# Designing a nanobody against a HEAT repeat protein

The target is a HEAT repeat protein from Catenibacillus scindens: MSKLDKVQKVVHKGKVHELVKLTQDKEEEIRMAAVSGLGEVGGDDGFNALIALLESEDEEIKIAAVKALAIVNNDHAETHLRYLMEHDSNPKIQEAIRKSLSILSKSSH

The starting nanobody, numbered sequentially along its chain, is: QVQLVESGGGLVQAGGSLRLSCAASGSISSGALWGWYRQAPGKQRELVAAILGRSFTDYADSVKGRFTLSRDNAKNTVYLQMNSLKPEDTAVYYCNVNGRGDYWGQGTQVTVSS

Structure prediction before any mutation:
């Protein structure tokens, strides 16, 4: 069983703490799958983990967390994304935020 | 390379409090996962508490409400405040940091006498 298959099993079991550990994996593919998995699992713990990952110095992790916040189904996601947009001048981060905010606004009607 | 130095362990009477500290040497990403684990004689190491950023904390059920994990980014340090200690909390407590490397402290003994 590949390590990526193990990530998907953790997602299906809803084990947020194990996903959070996998966001720190040495392999980028595993890190990205784990961050996406937090969005799929959701809940307060999944949301809080994603918000914590917005503090990452790793641009790719931060972008993945921004994307996952568009699907995590939490009413506070937009507020955190708008705060990050105002406080992170990185153009790649800002573009990712605009895309996620667009998704959130369409789903909120 | 990161080295972790734990302090604050010791002997305490049941009902008492201790505060463990774990200071990291070297640069730790603000996105790293910090945790405390413990291992009692003859038992497997178990998670006590973990923190990621300011928004995510996780506690073992056996310590919820009694232990509080906090972080001081300026000092590269995490603290475990342990209140209402019980003899069952007796163990070696290990600091762990995971941030594209899995780093462990040497452990600090906590002994809770009745």

All structures and binding effects here are computed rather than measured, and may be mistaken.

## CDR2, CDR1 and the target's helices

True or false: Arg54Asn with Ser55Tyr would outperform the starting design? The binder's Arg54 forms a salt bridge with target Glu55, while Ser55 rests against target Asn48, Ile51 and Ala52.

False: it is predicted to underperform, so the start remains the working design. Asn54 hydrogen-bonds to Glu55, and Tyr55 reaches target His80 but leaves Ala52. These contacts may not repay the lost charge pairing.

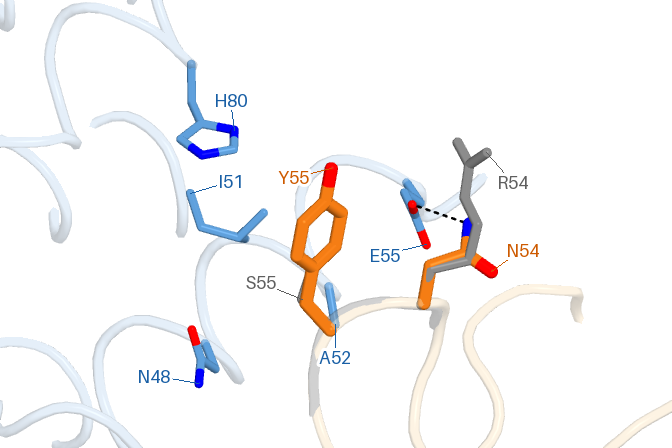
Arg54Asn and Ser55Tyr near target Asn48, Glu55 and His80, with old side chains gray, new ones orange and target residues blue. The close-ups each come from a single predicted structure, whose polar contacts are dashed; only those that persist from model to model count as bonds in the text.

True or false: Ser29Gln with Phe56Tyr loosens predicted binding? Ser29 grazes target Glu57, and Phe56 lies against target Val16, Val20, Asp45, Asn48 and Ala49.

False: modelled binding tightens, and both mutations enter the working design. Gln29 brushes target Gln24, while Tyr56 retains Val20, Asn48 and Ala49. These contacts do not explain the gain.

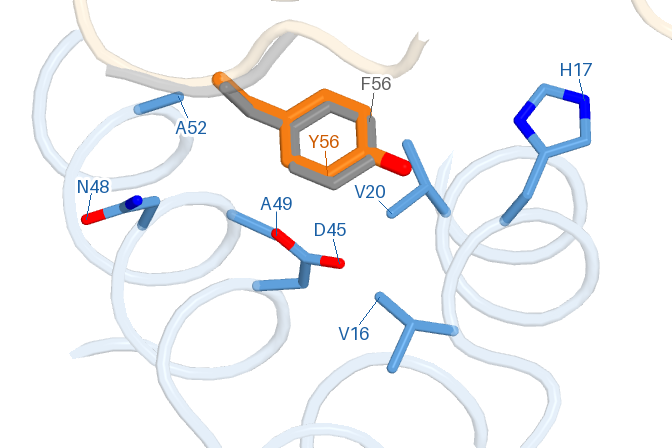
Phe56Tyr among target Val20, Asn48 and Ala49.

Does Ser30Phe with Arg54Tyr strengthen or weaken predicted binding? Ser30 now just reaches target Glu57, and Arg54 pairs with target Glu55.

It is predicted to weaken binding greatly, and no reliable pose emerges. Added bulk or the lost positive charge could be responsible.

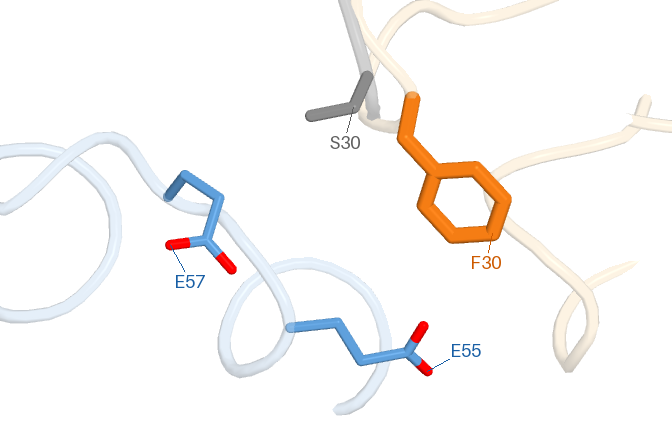
Ser30Phe overlaid on the earlier pose, near target Glu55 and Glu57.

## The loops around target Val20 and Gln24

Would Gly31Val, Asn98Tyr and Arg100Leu together outperform the working design? Gly31 skims target Gln24 and Asn98 leans on it. Arg100 bonds to Gln24 backbone to backbone and forms a salt bridge with target Asp58, despite lying against the target's like-charged Arg31.

No, the design is predicted to underperform. Val31 meets target Glu55 and Ser56, Tyr98 adds target Lys21, and Leu100 keeps the backbone bond while touching target Lys26. The new packing may not offset losing both the salt bridge and binder Tyr37's hydrogen bond to target His17.

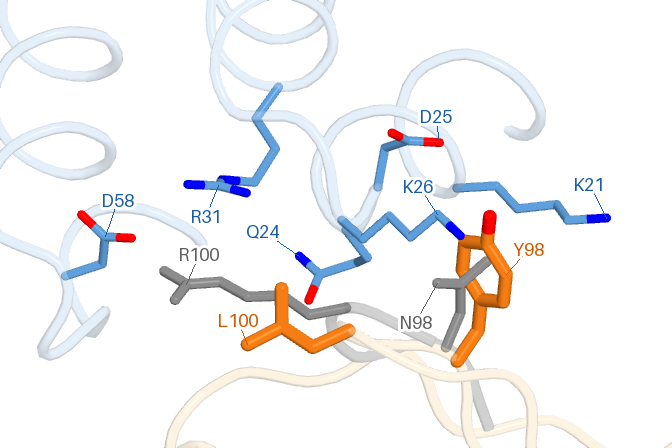
Arg100Leu and Asn98Tyr near target Lys21, Gln24, Lys26 and Asp58.

True or false: Leu33Trp with Leu52Ser binds less tightly in the model? Leu33 sits against target Val20 and Lys21, and Leu52 against target Ala52 and Leu53.

True: predicted binding falls sharply, and the binder's placement is uncertain. Tryptophan may crowd one hydrophobic contact while serine leaves the other unfilled.

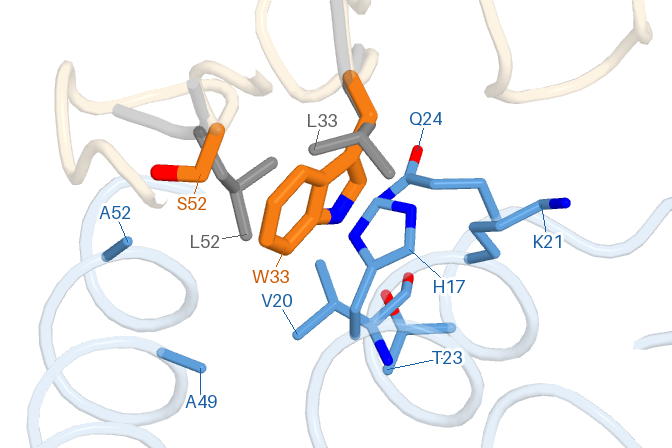
Leu33Trp and Leu52Ser overlaid on the earlier pose, near target Val20, Lys21 and Ala52.

Is Ala50Thr with Tyr56Pro expected to strengthen or weaken binding? Ala50 lightly touches target His17, while Tyr56 covers target Val20, Asn48 and Ala49.

It is expected to weaken binding severely, with no dependable complex. Proline removes the aromatic ring and constrains the backbone, a plausible cause, though Thr50 may contribute.

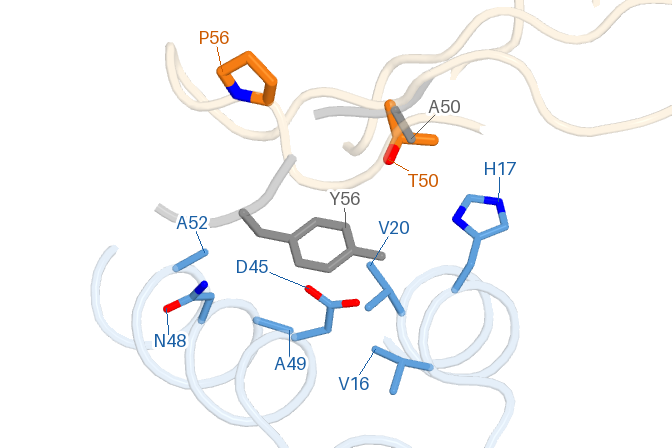
Tyr56Pro and Ala50Thr overlaid on the earlier pose, near target His17, Val20 and Asn48.

True or false: Leu33Met with Arg100Ser would beat the working design? Leu33 contacts target Val20 and Lys21, and Arg100 engages target Gln24, Arg31 and Asp58.

False: it is predicted to fall far behind. Met33 keeps only Lys21, Ser100 makes no lasting contact, and binder Tyr37 loses its bond to target His17. Loosening two loops at once probably explains the large drop.

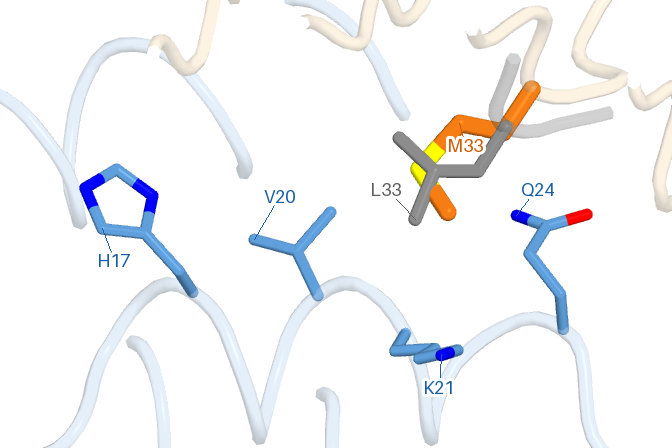
Leu33Met beside target Val20 and Lys21.

Does Leu33Gln with Arg54Tyr lower predicted affinity? The leucine rests on target Val20 and Lys21, and the arginine pairs with target Glu55.

Yes, computed affinity is much lower, and the pose is unresolved. Polar glutamine may suit Val20 poorly, but Arg54Tyr also appears in an earlier large loss.

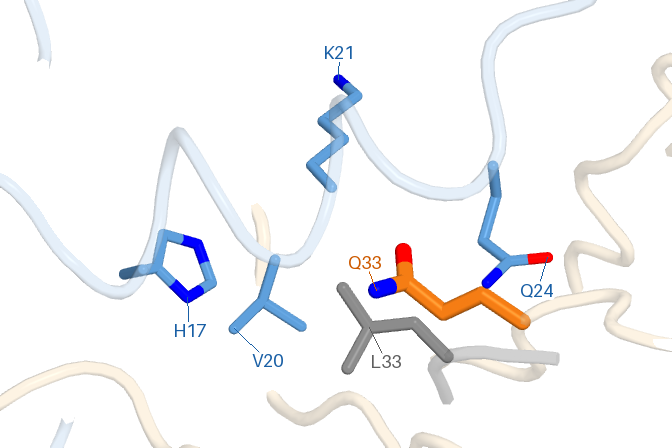
Leu33Gln near target Val20, Lys21 and Gln24.

## Between target His17 and Glu55

Which way does Leu52Ile with Arg54Val move predicted binding? Leu52 lies on target Ala52 and Leu53, next to Arg54's salt bridge with target Glu55.

Predicted binding becomes far weaker, without a trustworthy pose. Both replacements branch close to the backbone and might distort CDR2, and valine cannot pair with a charge.

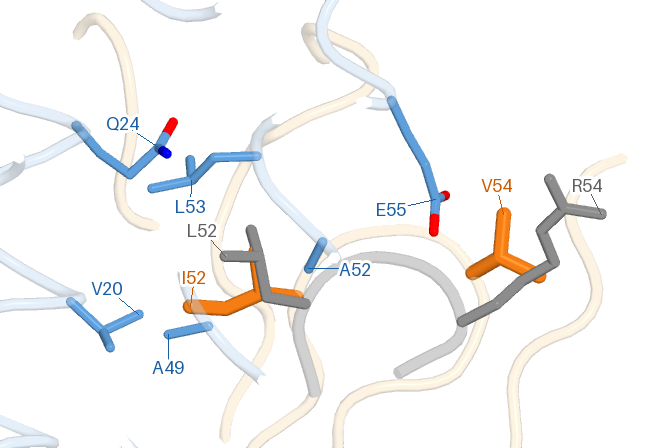
Leu52Ile and Arg54Val overlaid on the earlier pose, near target Ala52, Leu53 and Glu55.

Would Leu33Ala, Arg54Gln and Asp58Ile improve on the working design? Leu33 meets target Val20 and Lys21, Arg54 meets target Glu55, and the binder's Asp58 grazes target His17.

No, the prediction is much worse and settles on no clear arrangement. Alanine may be too short to reach Val20, and glutamine lacks arginine's charge, though the mutations' effects cannot be separated.

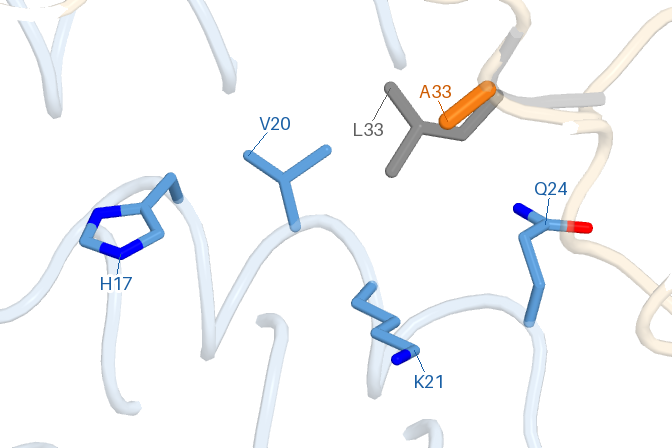
Leu33Ala near target His17, Val20 and Lys21.

True or false: Tyr56Ser with Asn98His loosens modelled binding? Tyr56 spans target Val20, Asn48 and Ala49, while Asn98 touches target Gln24.

True: modelled binding is far looser, and the contacts cannot be assigned reliably. Serine offers a hydroxyl as tyrosine does, so the missing ring is a likely culprit, perhaps alongside His98.

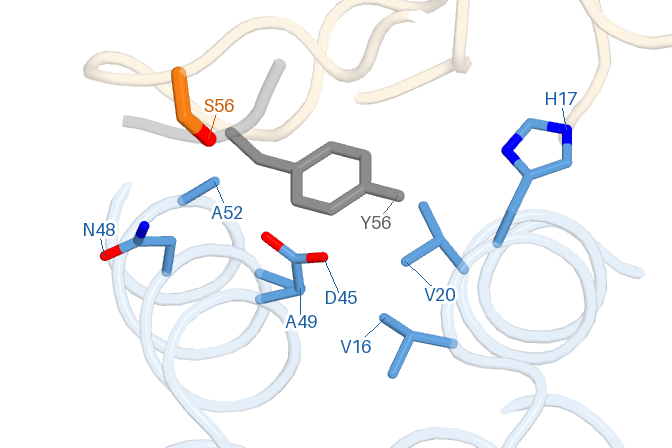
Tyr56Ser overlaid on the earlier pose, near target Val20, Asn48 and Ala49.

Does Leu33Val with Ser55Arg strengthen or weaken predicted binding? Leu33 contacts target Val20 and Lys21. In the working design, Ser55 touches target Ile51 and hydrogen-bonds to the backbone of target Asn48 and Ala52.

It is predicted to weaken binding. Val33 keeps only Val20 and Arg55 only Ile51, although binder Gln29 gains a hydrogen bond to target Gln24. Serine's small size probably lets it approach the helix backbone as arginine cannot.

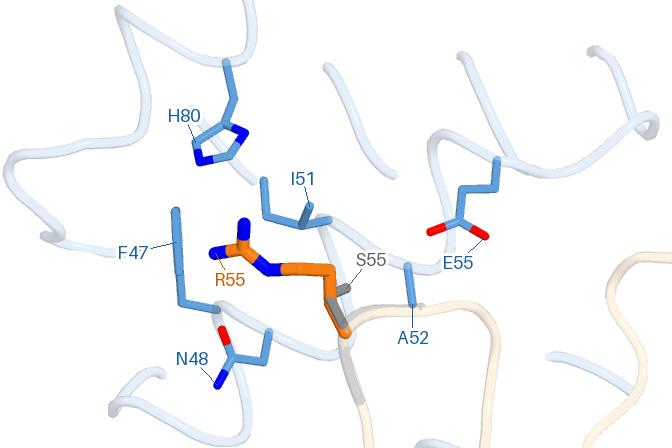
Ser55Arg beside target Asn48, Ile51 and Ala52.

True or false: Tyr56Gly with Asn98Leu would outperform the working design? The tyrosine covers target Val20, Asn48 and Ala49, and the asparagine rests on target Gln24.

False: it is predicted to do far worse, with no convincing pose. This again suggests that the ring matters, though each removal comes with another mutation.

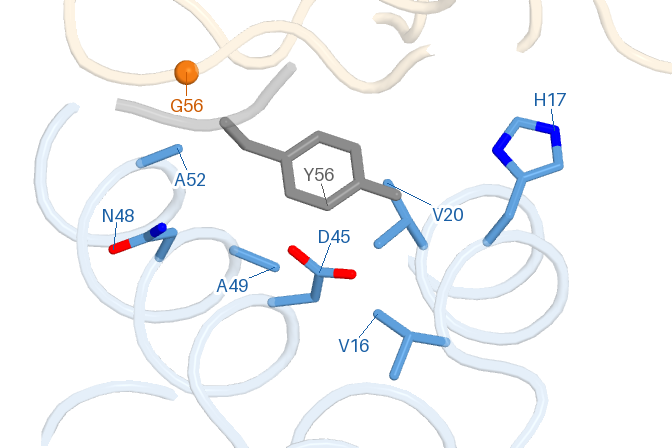
Tyr56Gly overlaid on the earlier pose, near target Val20, Asn48 and Ala49.

## CDR3 and its neighboring loops

Does Leu33Tyr with Asn98Tyr bind less tightly in the model? Leu33 lies against target Val20 and Lys21, and Asn98 against target Gln24.

Yes, predicted binding is less tight. Both tyrosines keep those partners, and Tyr98 adds Lys21 and a hydrogen bond to target Asp25. CDR3 gains other bonds too, but binder Leu52 leaves target Ala52, and Ser55 loses target Ile51 and its bond to target Asn48. The larger rings may lever CDR2 out of place.

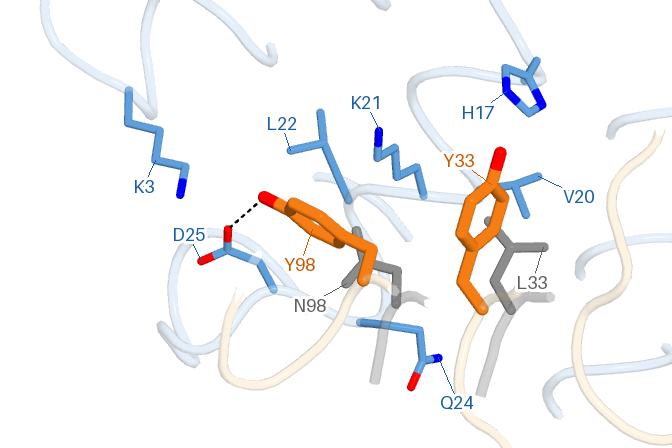
Leu33Tyr and Asn98Tyr near target Val20, Lys21, Gln24 and Asp25.

Is Gly53Arg with Arg100Trp predicted to strengthen or weaken binding? Gly53 skims target Ala52 and Glu55, while Arg100 holds target Gln24, Arg31 and Asp58.

It is predicted to weaken it. The binder adopts a different pose, with Arg53 forming a salt bridge to Glu55 and touching target Tyr83, while Trp100 finds no stable partner. The new bridge apparently cannot replace CDR3's hold.

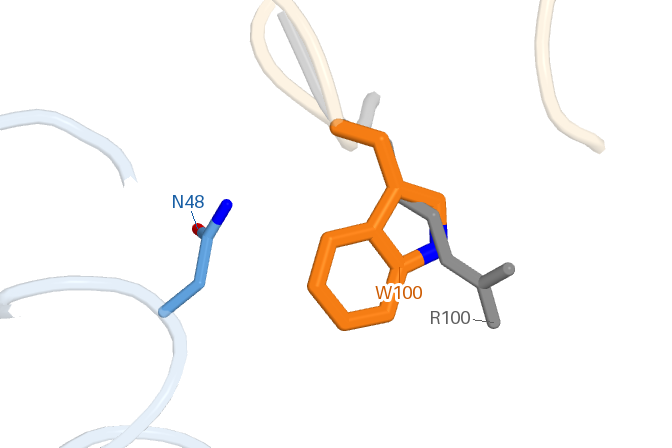
Arg100Trp with target Asn48, the old binder overlaid on the new pose.

True or false: Asn98Asp with Gly99Asp would outperform the working design? Asn98 rests on target Gln24, which Gly99 only brushes.

True: it is predicted to bind better, and both mutations are carried forward. Asp98 keeps Gln24 and forms a salt bridge with target Lys21, while Asp99 stays peripheral. Binder Ser30 gains a bond to target Glu55's backbone as Tyr37 loses its bond to target His17. Negative charge beside the lysine plausibly helps, though neither mutation is tested alone.

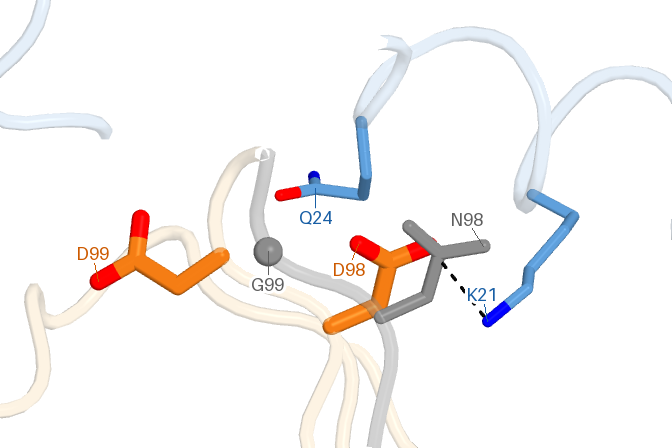
Asn98Asp and Gly99Asp beside target Lys21 and Gln24.

True or false: Gln29Ser, Tyr56Phe and Asp98Leu together loosen predicted binding? Gln29 grazes target Glu57 and Asp58, Tyr56 covers target Val20, Asn48 and Ala49, and Asp98 pairs with target Lys21.

True: computed binding is looser. Ser29 stays marginal, Phe56 leaves Asn48, and Leu98 still touches target Lys21 and Gln24. Lys21 loses its salt bridges to binder positions 98 and 102, and binder Ser55 loses its bonds to the target backbone. These polar losses probably account for the decline.

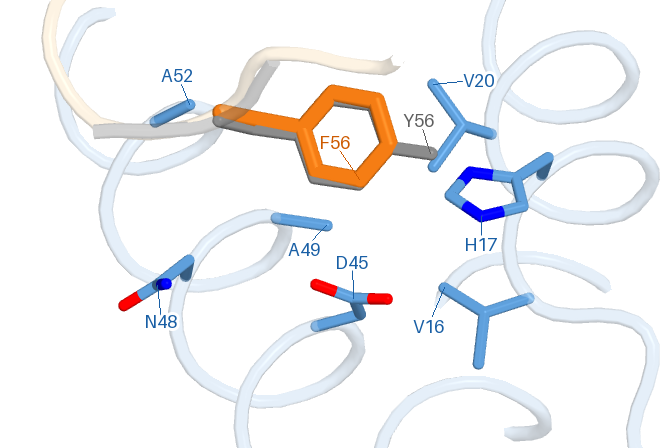
Tyr56Phe among target Val20, Asn48 and Ala49.

Do Ala32Ile, Asp58Glu and Asp98Ser strengthen or weaken predicted binding? Ala32 skims target Gln24, binder Asp58 now hydrogen-bonds to target His17, and Asp98 pairs with target Lys21.

They are predicted to strengthen it, and all three are kept. Ile32 remains marginal, Glu58 rests on His17 without the bond, and Ser98 hydrogen-bonds to Lys21, so position 98 apparently need not be charged. Binder Tyr56 adds target Asp45, and Gly101 gains a backbone bond with Gln24, suggesting that the benefit is spread across the loops.

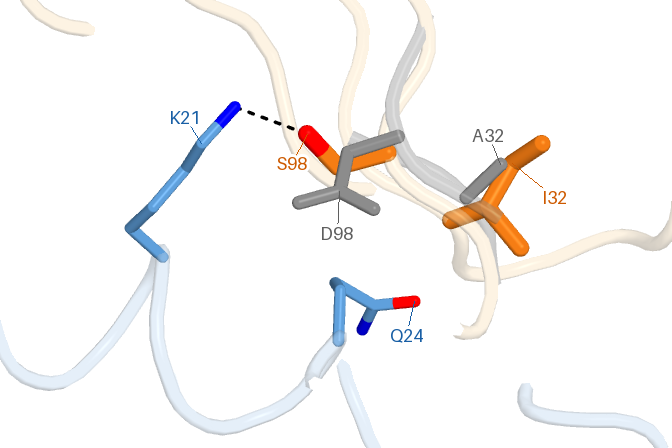
Asp98Ser and Ala32Ile near target Lys21 and Gln24.

## The whole interface

The best design carries Ser29Gln, Ala32Ile, Phe56Tyr, Asp58Glu, Asn98Ser and Gly99Asp. Its interface is modelled with confidence, and it is predicted to bind far better than the start.

Its sequence is: QVQLVESGGGLVQAGGSLRLSCAASGSIQSGILWGWYRQAPGKQRELVAAILGRSYTEYADSVKGRFTLSRDNAKNTVYLQMNSLKPEDTAVYYCNVSDRGDYWGQGTQVTVSS

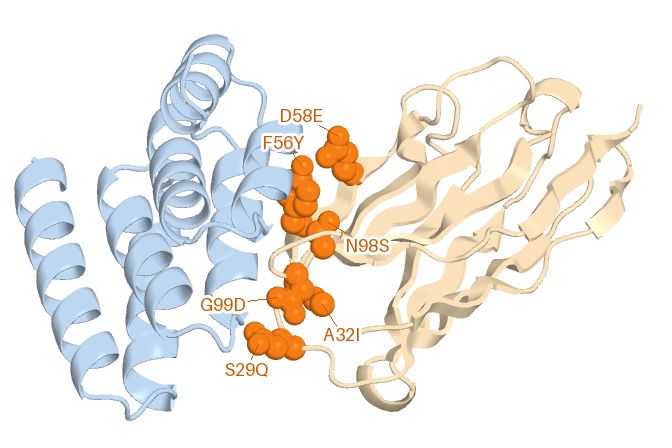
The final complex, with the target pale blue, the binder pale orange and side chains that differ from the start as orange spheres.

Because the mutations come in groups, single-position preferences are inferences. The predictions favor a hydrophobic center, with binder Leu33 on target Val20 and Lys21, Leu52 on target Ala52 and Leu53, and an aromatic ring at 56, preferably tyrosine, over target Val20, Asn48 and Ala49.

Around that center, they favor a small Ser55 bonding to the target's helix backbone, and Arg54 against target Glu55, although the final model lacks their salt bridge. In CDR3, they favor compact polar partners for target Lys21, such as Asn96, Ser98 and Asp102, with Arg100 and Gly101 bonding to target Gln24's backbone.

The predictions argue against removing the ring at 56, replacing those leucines or arginines, and putting bulky side chains at 55 or 98, even when doing so adds contacts.